Biochemist: The starting design is an antibody Fv against GbsR, a MarR-family DNA-binding transcriptional regulator from Actinomycetes.

Target: MDEQLLDWVERVSAFLTEQYGQPPIAGRILGWLMICDPPEQSAAQIAGAIAASRASLTSNMRLLVGAGLVSKRTRRGERTTYFRMEDDAWERVIRARIASLASFRQLTKAGLDLAGRADPARLRDADRAFAWMAEVFEQAKGPGDA

Starting design: VH: QVQLQESGPGLVKPSETLSLTCTVSGFSVANFPLHWVRQAPGKGLEWLGVISAFFGSLYNTPFTSRLTISVDTSKNQFSLKLSSVTAADTAVYYCARVNHGIFDHWGQGTLVTVSS VL: EIVLTQSPDFQSVTPKEKVTITCRASQSIGKYLHWYQQKPDQSPKLLIKHASTRESGIPSRFSGSGSGTDFTLTINSLEAEDAATYYCQQYDSFPYTFGQGTKLEIK

Predicted starting complex, target first:
Amino acid sequence: MDEQLLDWVERVSAFLTEQYGQPPIAGRILGWLMICDPPEQSAAQIAGAIAASRASLTSNMRLLVGAGLVSKRTRRGERTTYFRMEDDAWERVIRARIASLASFRQLTKAGLDLAGRADPARLRDADRAFAWMAEVFEQAKGPGDA
Amino acid sequence: QVQLQESGPGLVKPSETLSLTCTVSGFSVANFPLHWVRQAPGKGLEWLGVISAFFGSLYNTPFTSRLTISVDTSKNQFSLKLSSVTAADTAVYYCARVNHGIFDHWGQGTLVTVSS
Amino acid sequence: EIVLTQSPDFQSVTPKEKVTITCRASQSIGKYLHWYQQKPDQSPKLLIKHASTRESGIPSRFSGSGSGTDFTLTINSLEAEDAATYYCQQYDSFPYTFGQGTKLEIK
Repeated sequence: MDEQLLDWVERVSAFLTEQYGQPPIAGRILGWLMICDPPEQSAAQIAGAIAASRASLTSNMRLLVGAGLVSKRTRRGERTTYFRMEDDAWERVIRARIASLASFRQLTKAGLDLAGRADPARLRDADRAFAWMAEVFEQAKGPGDA
Repeated sequence: QVQLQESGPGLVKPSETLSLTCTVSGFSVANFPLHWVRQAPGKGLEWLGVISAFFGSLYNTPFTSRLTISVDTSKNQFSLKLSSVTAADTAVYYCARVNHGIFDHWGQGTLVTVSS
Repeated sequence: EIVLTQSPDFQSVTPKEKVTITCRASQSIGKYLHWYQQKPDQSPKLLIKHASTRESGIPSRFSGSGSGTDFTLTINSLEAEDAATYYCQQYDSFPYTFGQGTKLEIK
């Protein structure tokens, strides 16, 4: 295994842990599946590549499959299950983050209602910022919609 | 300011369902992974599970058949249901937020006693 | 699951002394380990993140070190307020797991 490649995978993992709260092993799985050849990998291949136990891999792979970031399939006539990154995985990750941030606007709108005539500029500024973000992403085309 | 607060019945009968709610303020339940951790009297901390908008839910192995964690975005709450409880489920239950891989805020904890 | 074993389980300590608590993981977890302090009837409080980084507001007498399977929390000059139970916690993979705890008391 290329040491520079392993370092890159670890940096992808650290980013995902910091931004989404995934355990680092889930991020290592994703990082490996972004760059691996062939693009479909068995559990044994992934565990070997990221130096993970099969038990830890199995538990944490379930998160990625459930989130729609990784697909699994068994090839016809084979018993081995293979995993690959979904074509739209990163669009899903980005849209989930934006939806999560946009939900804060429900609180800023409620706060403006509670403040009534006080109408604090700090709260209005916050509501306006999150409204702008939500509008920009509602209007945006996905990377595959060109 | 970030706050989490557990609420629910302090006494539950054996074989029934333990049900707790965590009410949060200072952040949206949609924005962070949300966890339940418990601590039996005089014992250590035990992780129960997580729910996240980004990756869904995962439960610790002993609890996969009995535990449900759910979120209610409109009330800014998330909840725990543990079915078929026994005396072994008597514990202080904590809800907690993870930010950047860290449990950065915990509720005060609520004691649930399972007794006839 | 990854088992964390702390040592000692209990220690009675004189103020101003140095205290060392160890945590050993059943498999390598890199530096993906946190240390928490828990006082009676309180929720845990983060002390050290990522094996060695002190959380904001934590006194400099607390430090953490280690990687792989062996980790150490050090309190360089114990104060009376440090009487508590200390837990290590790994966050390399789900399920998250905690050490069994180390209780410190003041003589």

How does it sit?

Structural biologist: All structures and binding outcomes here are computed, not measured. Numbering is sequential along each chain; binder residues carry VH or VL, and the rest are the target's.

VH P33 rests on G21 in a target loop, VH F54 and VH F55 cover a patch including Y20, L63 and A96, and VH N31 hydrogen-bonds to S100. VL F94 lies against P23 and L63, while VL D92 pairs with R28.

Biochemist: What is your best estimate: does VL F94Y strengthen, weaken or preserve binding?

Structural biologist: Strengthens it greatly, by this estimate, making this variant the reference, the running best that later edits build on. Tyrosine keeps the packing on P23 and L63 and the backbone hydrogen bond to N60, and adds a hydrogen bond to Q22. That bond probably explains the gain, though contacts also shift elsewhere.

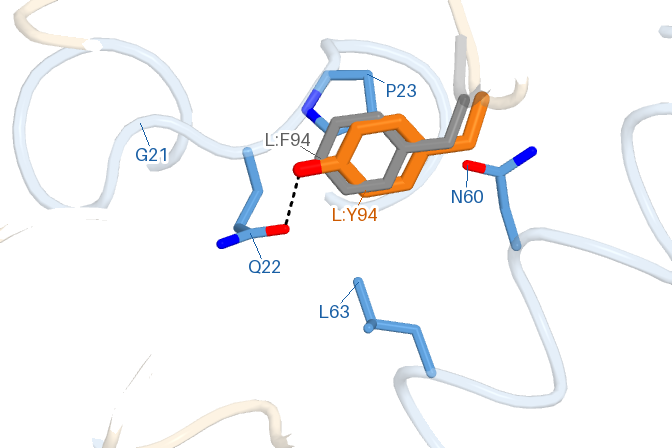
VL F94Y beside Q22, P23, N60 and L63, with the old side chain gray, the new one orange and target residues blue. In every panel, a dashed line is a polar contact in that particular model; the text counts only contacts that most of the models share.

Biochemist: Is binding diminished in the variant with VH F54E and VH H100K?

Structural biologist: No, it is predicted to be enhanced, and both edits join the reference. The phenylalanine touches A67, L69, R92, V93 and A96; glutamate keeps the last two, reaches Y20 and forms a salt bridge with R97. Lysine trades histidine's hydrogen bond to the E18 backbone for a salt bridge with E18. Either charge pair could be responsible.

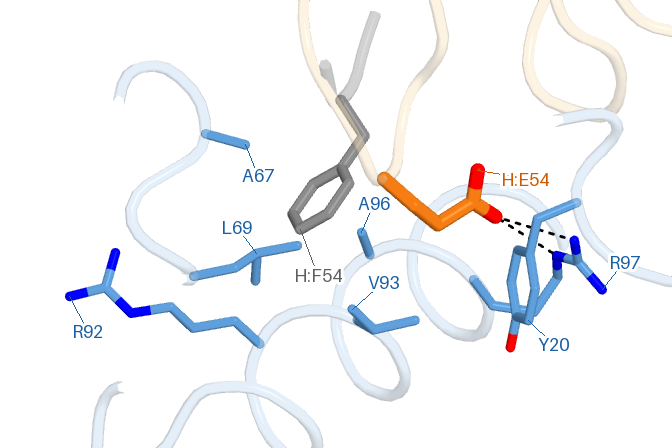
VH F54E with Y20, V93, A96 and R97.

Biochemist: Were the binder to carry VH E54Y and VL S93I, how would it fare?

Structural biologist: Likely far worse than the reference. Tyrosine lies against R97 but cannot pair with its charge, and isoleucine keeps I25 but forfeits serine's hydrogen bonds to S56 and N60. Packing seems a poor substitute for these polar bonds, though the edits are not separated.

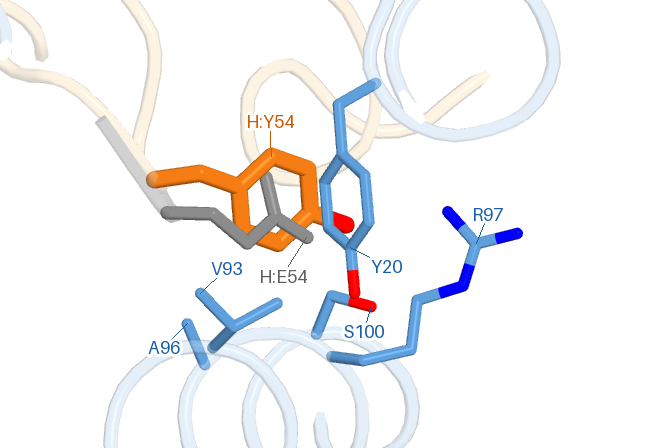
VH E54Y with Y20, A96 and R97.

Biochemist: Would it bind better or worse after VH P33D and VH L58V?

Structural biologist: Far worse, the prediction says. Proline sits against G21, whereas aspartate only grazes that loop and may be costly to strip of water. The shorter valine retains L63 but loses R62, and the backbone hydrogen bond from VH Y59 to R62 goes too.

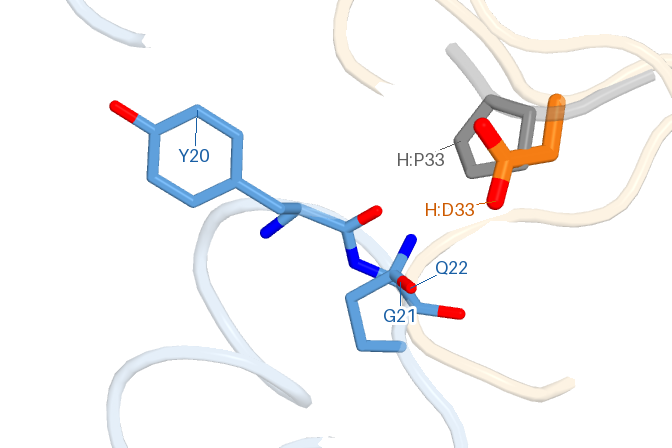
VH P33D with Y20, G21 and Q22.

Biochemist: Do you estimate that VH P33Y with VL D92F strengthens, weakens or preserves binding?

Structural biologist: Weakens it sharply, by this estimate. Tyrosine extends proline's G21 contact to Y20 and Q22, hydrogen-bonding to the latter. Phenylalanine replaces the R28 salt bridge with packing and adds P24. Elsewhere, VH V98 leaves G21 and VH E54 leaves V93, so the added bulk may disturb the fit.

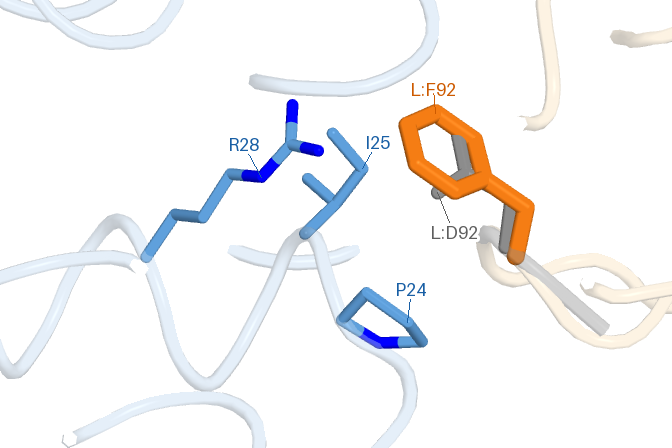
VL D92F with P24, I25 and R28.

Biochemist: Is binding diminished with VH P33W alone?

Structural biologist: Yes, predicted binding is diminished. Tryptophan hydrogen-bonds to the backbone of Y20 and G21 and reaches Q22 and L63, but VH A30 loses S100 and VH E54 loses Y20. I infer that compact proline lets its neighbours settle against the target.

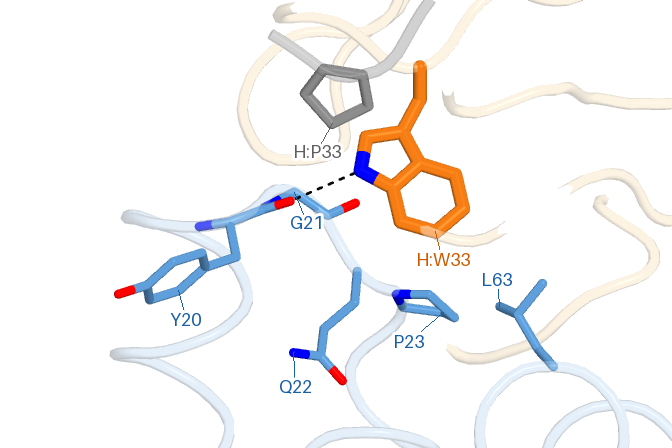
VH P33W with Y20, G21, Q22 and L63.

Biochemist: How would a binder carrying VL D92V fare?

Structural biologist: Likely on par with the reference, so the edit is not kept. Valine gives up the R28 salt bridge and I25 packing, picks up P24, and retains the backbone hydrogen bond with I25. The charge appears replaceable.

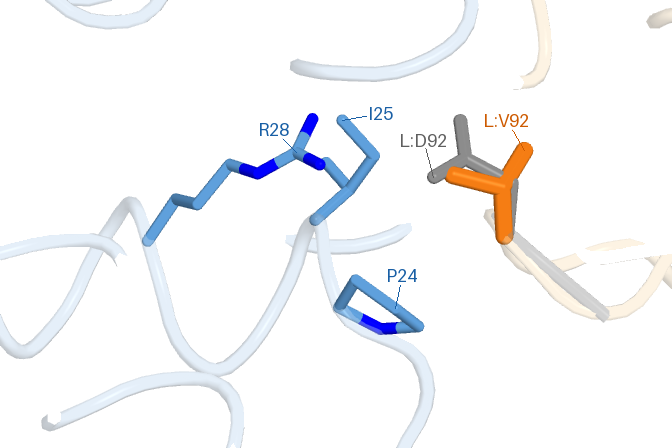
VL D92V with P24, I25 and R28.

Biochemist: Would binding be better or worse after VL Y32W and VL Y94T?

Structural biologist: Far worse, as modelled. In the reference, VL Y32 hydrogen-bonds to E10 and touches P24, while VL Y94 engages Q22, P23, N60 and L63. The variant cannot be placed reliably, so its contacts are unknown. Removing the VL Y94 ring is a plausible but unproven cause.

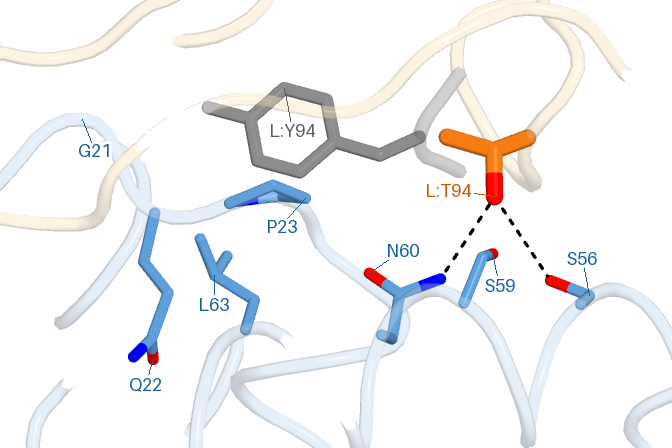
VL Y94T with Q22, P23, N60 and L63.

Biochemist: What is your estimate for VL Y91G: is binding strengthened, weakened or preserved?

Structural biologist: Preserved, by this estimate, and the reference stays. The tyrosine only brushes T17, P23 and P24, and glycine still skims the last two, so there seems little to lose.

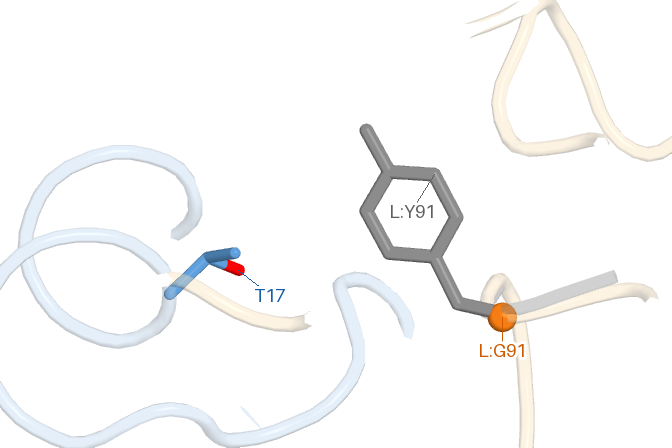
VL Y91G with T17.

Biochemist: Is binding diminished with VL S93M and VL Y96D?

Structural biologist: No, it is predicted to be undiminished, though neither edit is kept. Methionine touches I25 and S56 without serine's hydrogen bonds, and aspartate loses tyrosine's faint contact with G21 and P23. New contacts from VL Y91 to those loop residues may compensate.

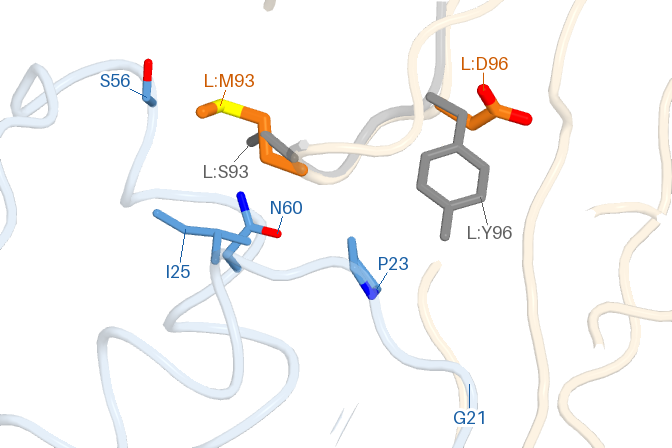
VL S93M and VL Y96D with G21, P23, I25, S56 and N60.

Biochemist: Were it to carry VH N31L and VL D92L, how would it compare?

Structural biologist: Likely better than the reference, and both edits carry forward. The asparagine by now hardly reaches S100 and L101, whereas VH L31 packs against both. VL L92 drops the R28 salt bridge but covers P24 as well as I25, keeping the backbone bond. Better nonpolar packing probably helps, but this trial cannot divide the credit.

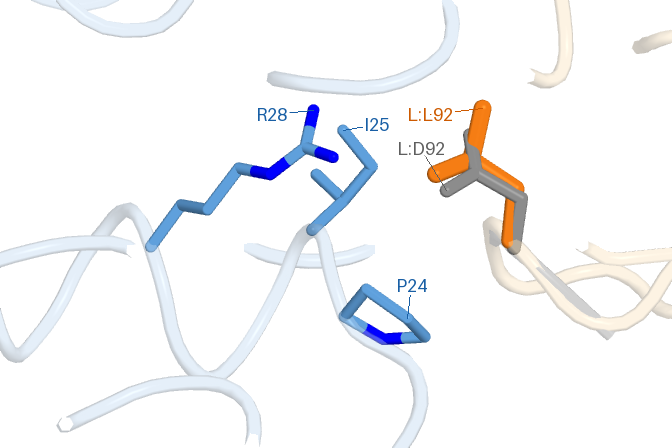
VL D92L with P24, I25 and R28.

Biochemist: Would it bind better or worse after VL P95H?

Structural biologist: Neither; binding is expected to be similar, and proline stays. Histidine turns a glancing contact with S59 into packing, while VH Y59 loses its backbone bond to R62. The two may cancel.

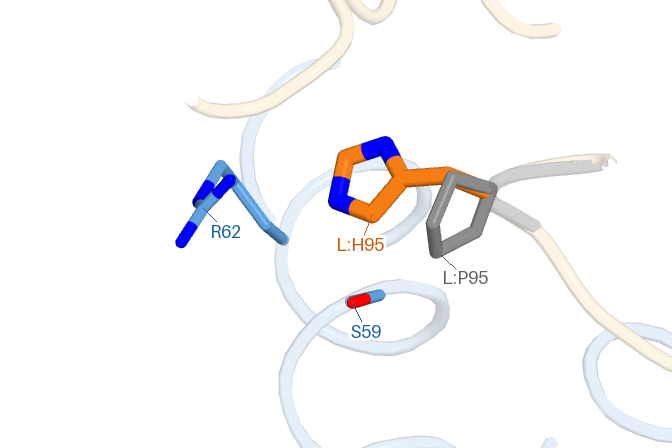
VL P95H with S59 and R62.

Biochemist: By your estimate, do VL I29V and VL Y96F strengthen, weaken or preserve binding?

Structural biologist: They preserve it, by this estimate, leaving the reference unchanged. Neither VL I29 nor its replacement holds a steady target contact. Phenylalanine settles on P23, which tyrosine only skims, apparently to little effect.

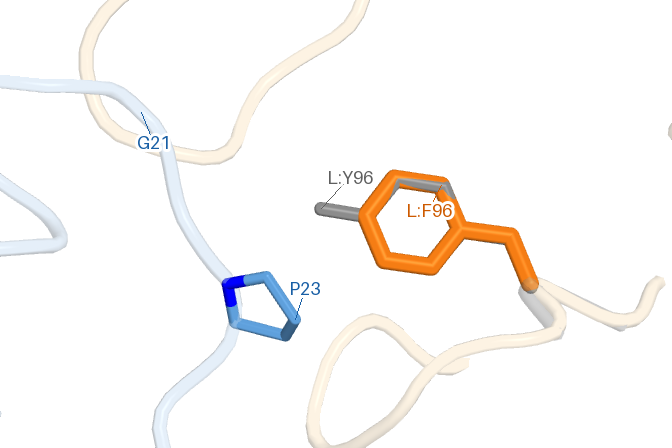
VL Y96F with G21 and P23.

Biochemist: Is binding diminished in the VH F55I variant?

Structural biologist: Yes, diminished in the prediction. The ring spans Y20, Q22, L63, L64 and L69, while isoleucine reaches just Q22 and L63. The smaller side chain presumably leaves this largely hydrophobic patch underfilled.

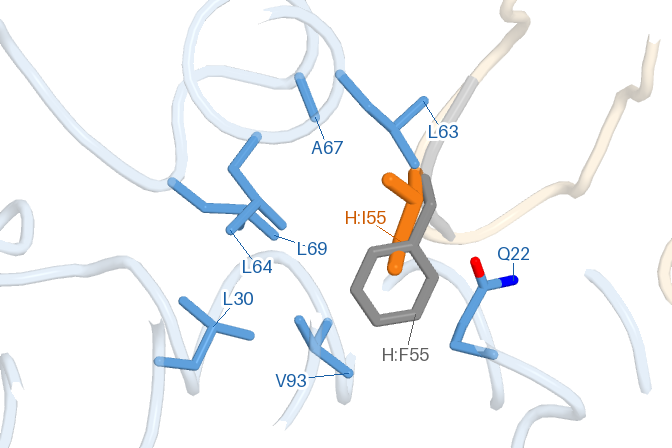
VH F55I with Q22, L63, L64 and L69.

Biochemist: How would it fare with VL Q27L and VL Y32V?

Structural biologist: Likely level with the reference, so neither is adopted. Glutamine and leucine both sit at the fringe, near S53. In the current reference VL Y32 simply rests on P24, and valine does the same.

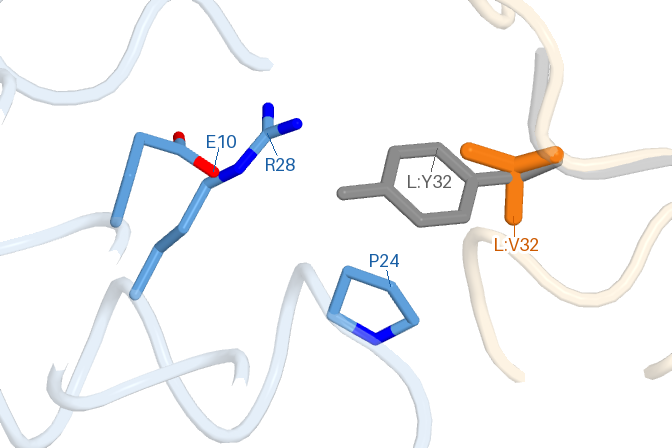
VL Y32V with E10, P24 and R28.

Biochemist: Would it bind better or worse after VH E54D and VH K100N?

Structural biologist: Worse, according to the prediction. Aspartate keeps Y20 and the R97 salt bridge but loses V93 and A96. Asparagine touches E18, as does the lysine, which shows no salt bridge in this reference. The shorter acid, the loss of positive charge near E18, or both could be to blame.

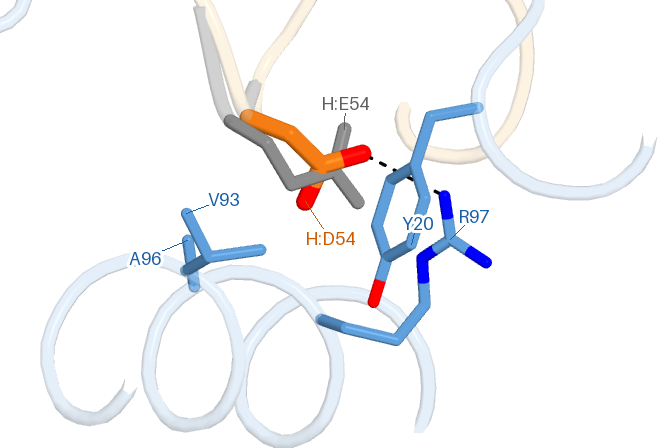
VH E54D with Y20, V93, A96 and R97.

Biochemist: Which design is best overall?

Structural biologist: The one combining VH N31L, VH F54E, VH H100K, VL D92L and VL F94Y. It is predicted to bind far better than the start, with a confidently modelled interface.

Final design: VH: QVQLQESGPGLVKPSETLSLTCTVSGFSVALFPLHWVRQAPGKGLEWLGVISAEFGSLYNTPFTSRLTISVDTSKNQFSLKLSSVTAADTAVYYCARVNKGIFDHWGQGTLVTVSS VL: EIVLTQSPDFQSVTPKEKVTITCRASQSIGKYLHWYQQKPDQSPKLLIKHASTRESGIPSRFSGSGSGTDFTLTINSLEAEDAATYYCQQYLSYPYTFGQGTKLEIK

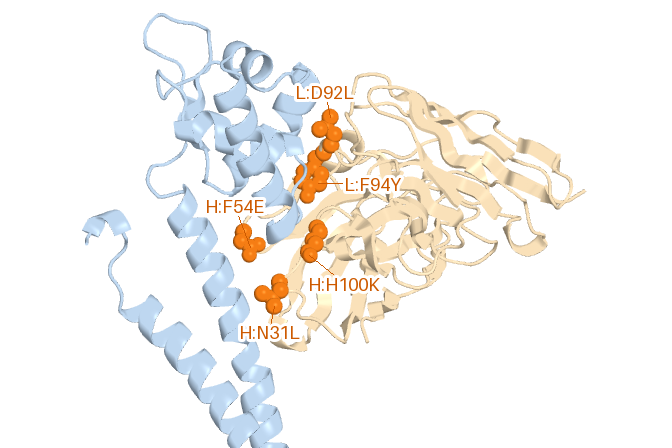
The whole final complex, with the target pale blue, the binder pale orange and side chains that differ from the start as orange spheres.

Biochemist: So what does this target want from a binder?

Structural biologist: The predictions favor a close fit around the G21 to P23 loop and the neighbouring helices. Single edits give the clearest support: VL Y94 supplies a ring for P23 and L63 and a hydroxyl for Q22, VH F55 fills the leucine-rich patch, and compact VH P33 sits on G21.

On the evidence of paired edits, they also favor VH E54, an acid long enough to touch V93 and A96 while pairing with R97, and VH K100 beside E18, along with aliphatic packing from VH L31 on L101 and VL L92 on P24 and I25. VL Y91, VL P95 and VL Y96 tolerate the changes tried.

They disfavor bulk at VH P33 and a smaller side chain at VH F55. Less certainly, they argue against charge at VH P33, shortening or neutralizing VH E54, and removing the VL Y94 ring. Extra contacts at one position may not help if its neighbours lose theirs.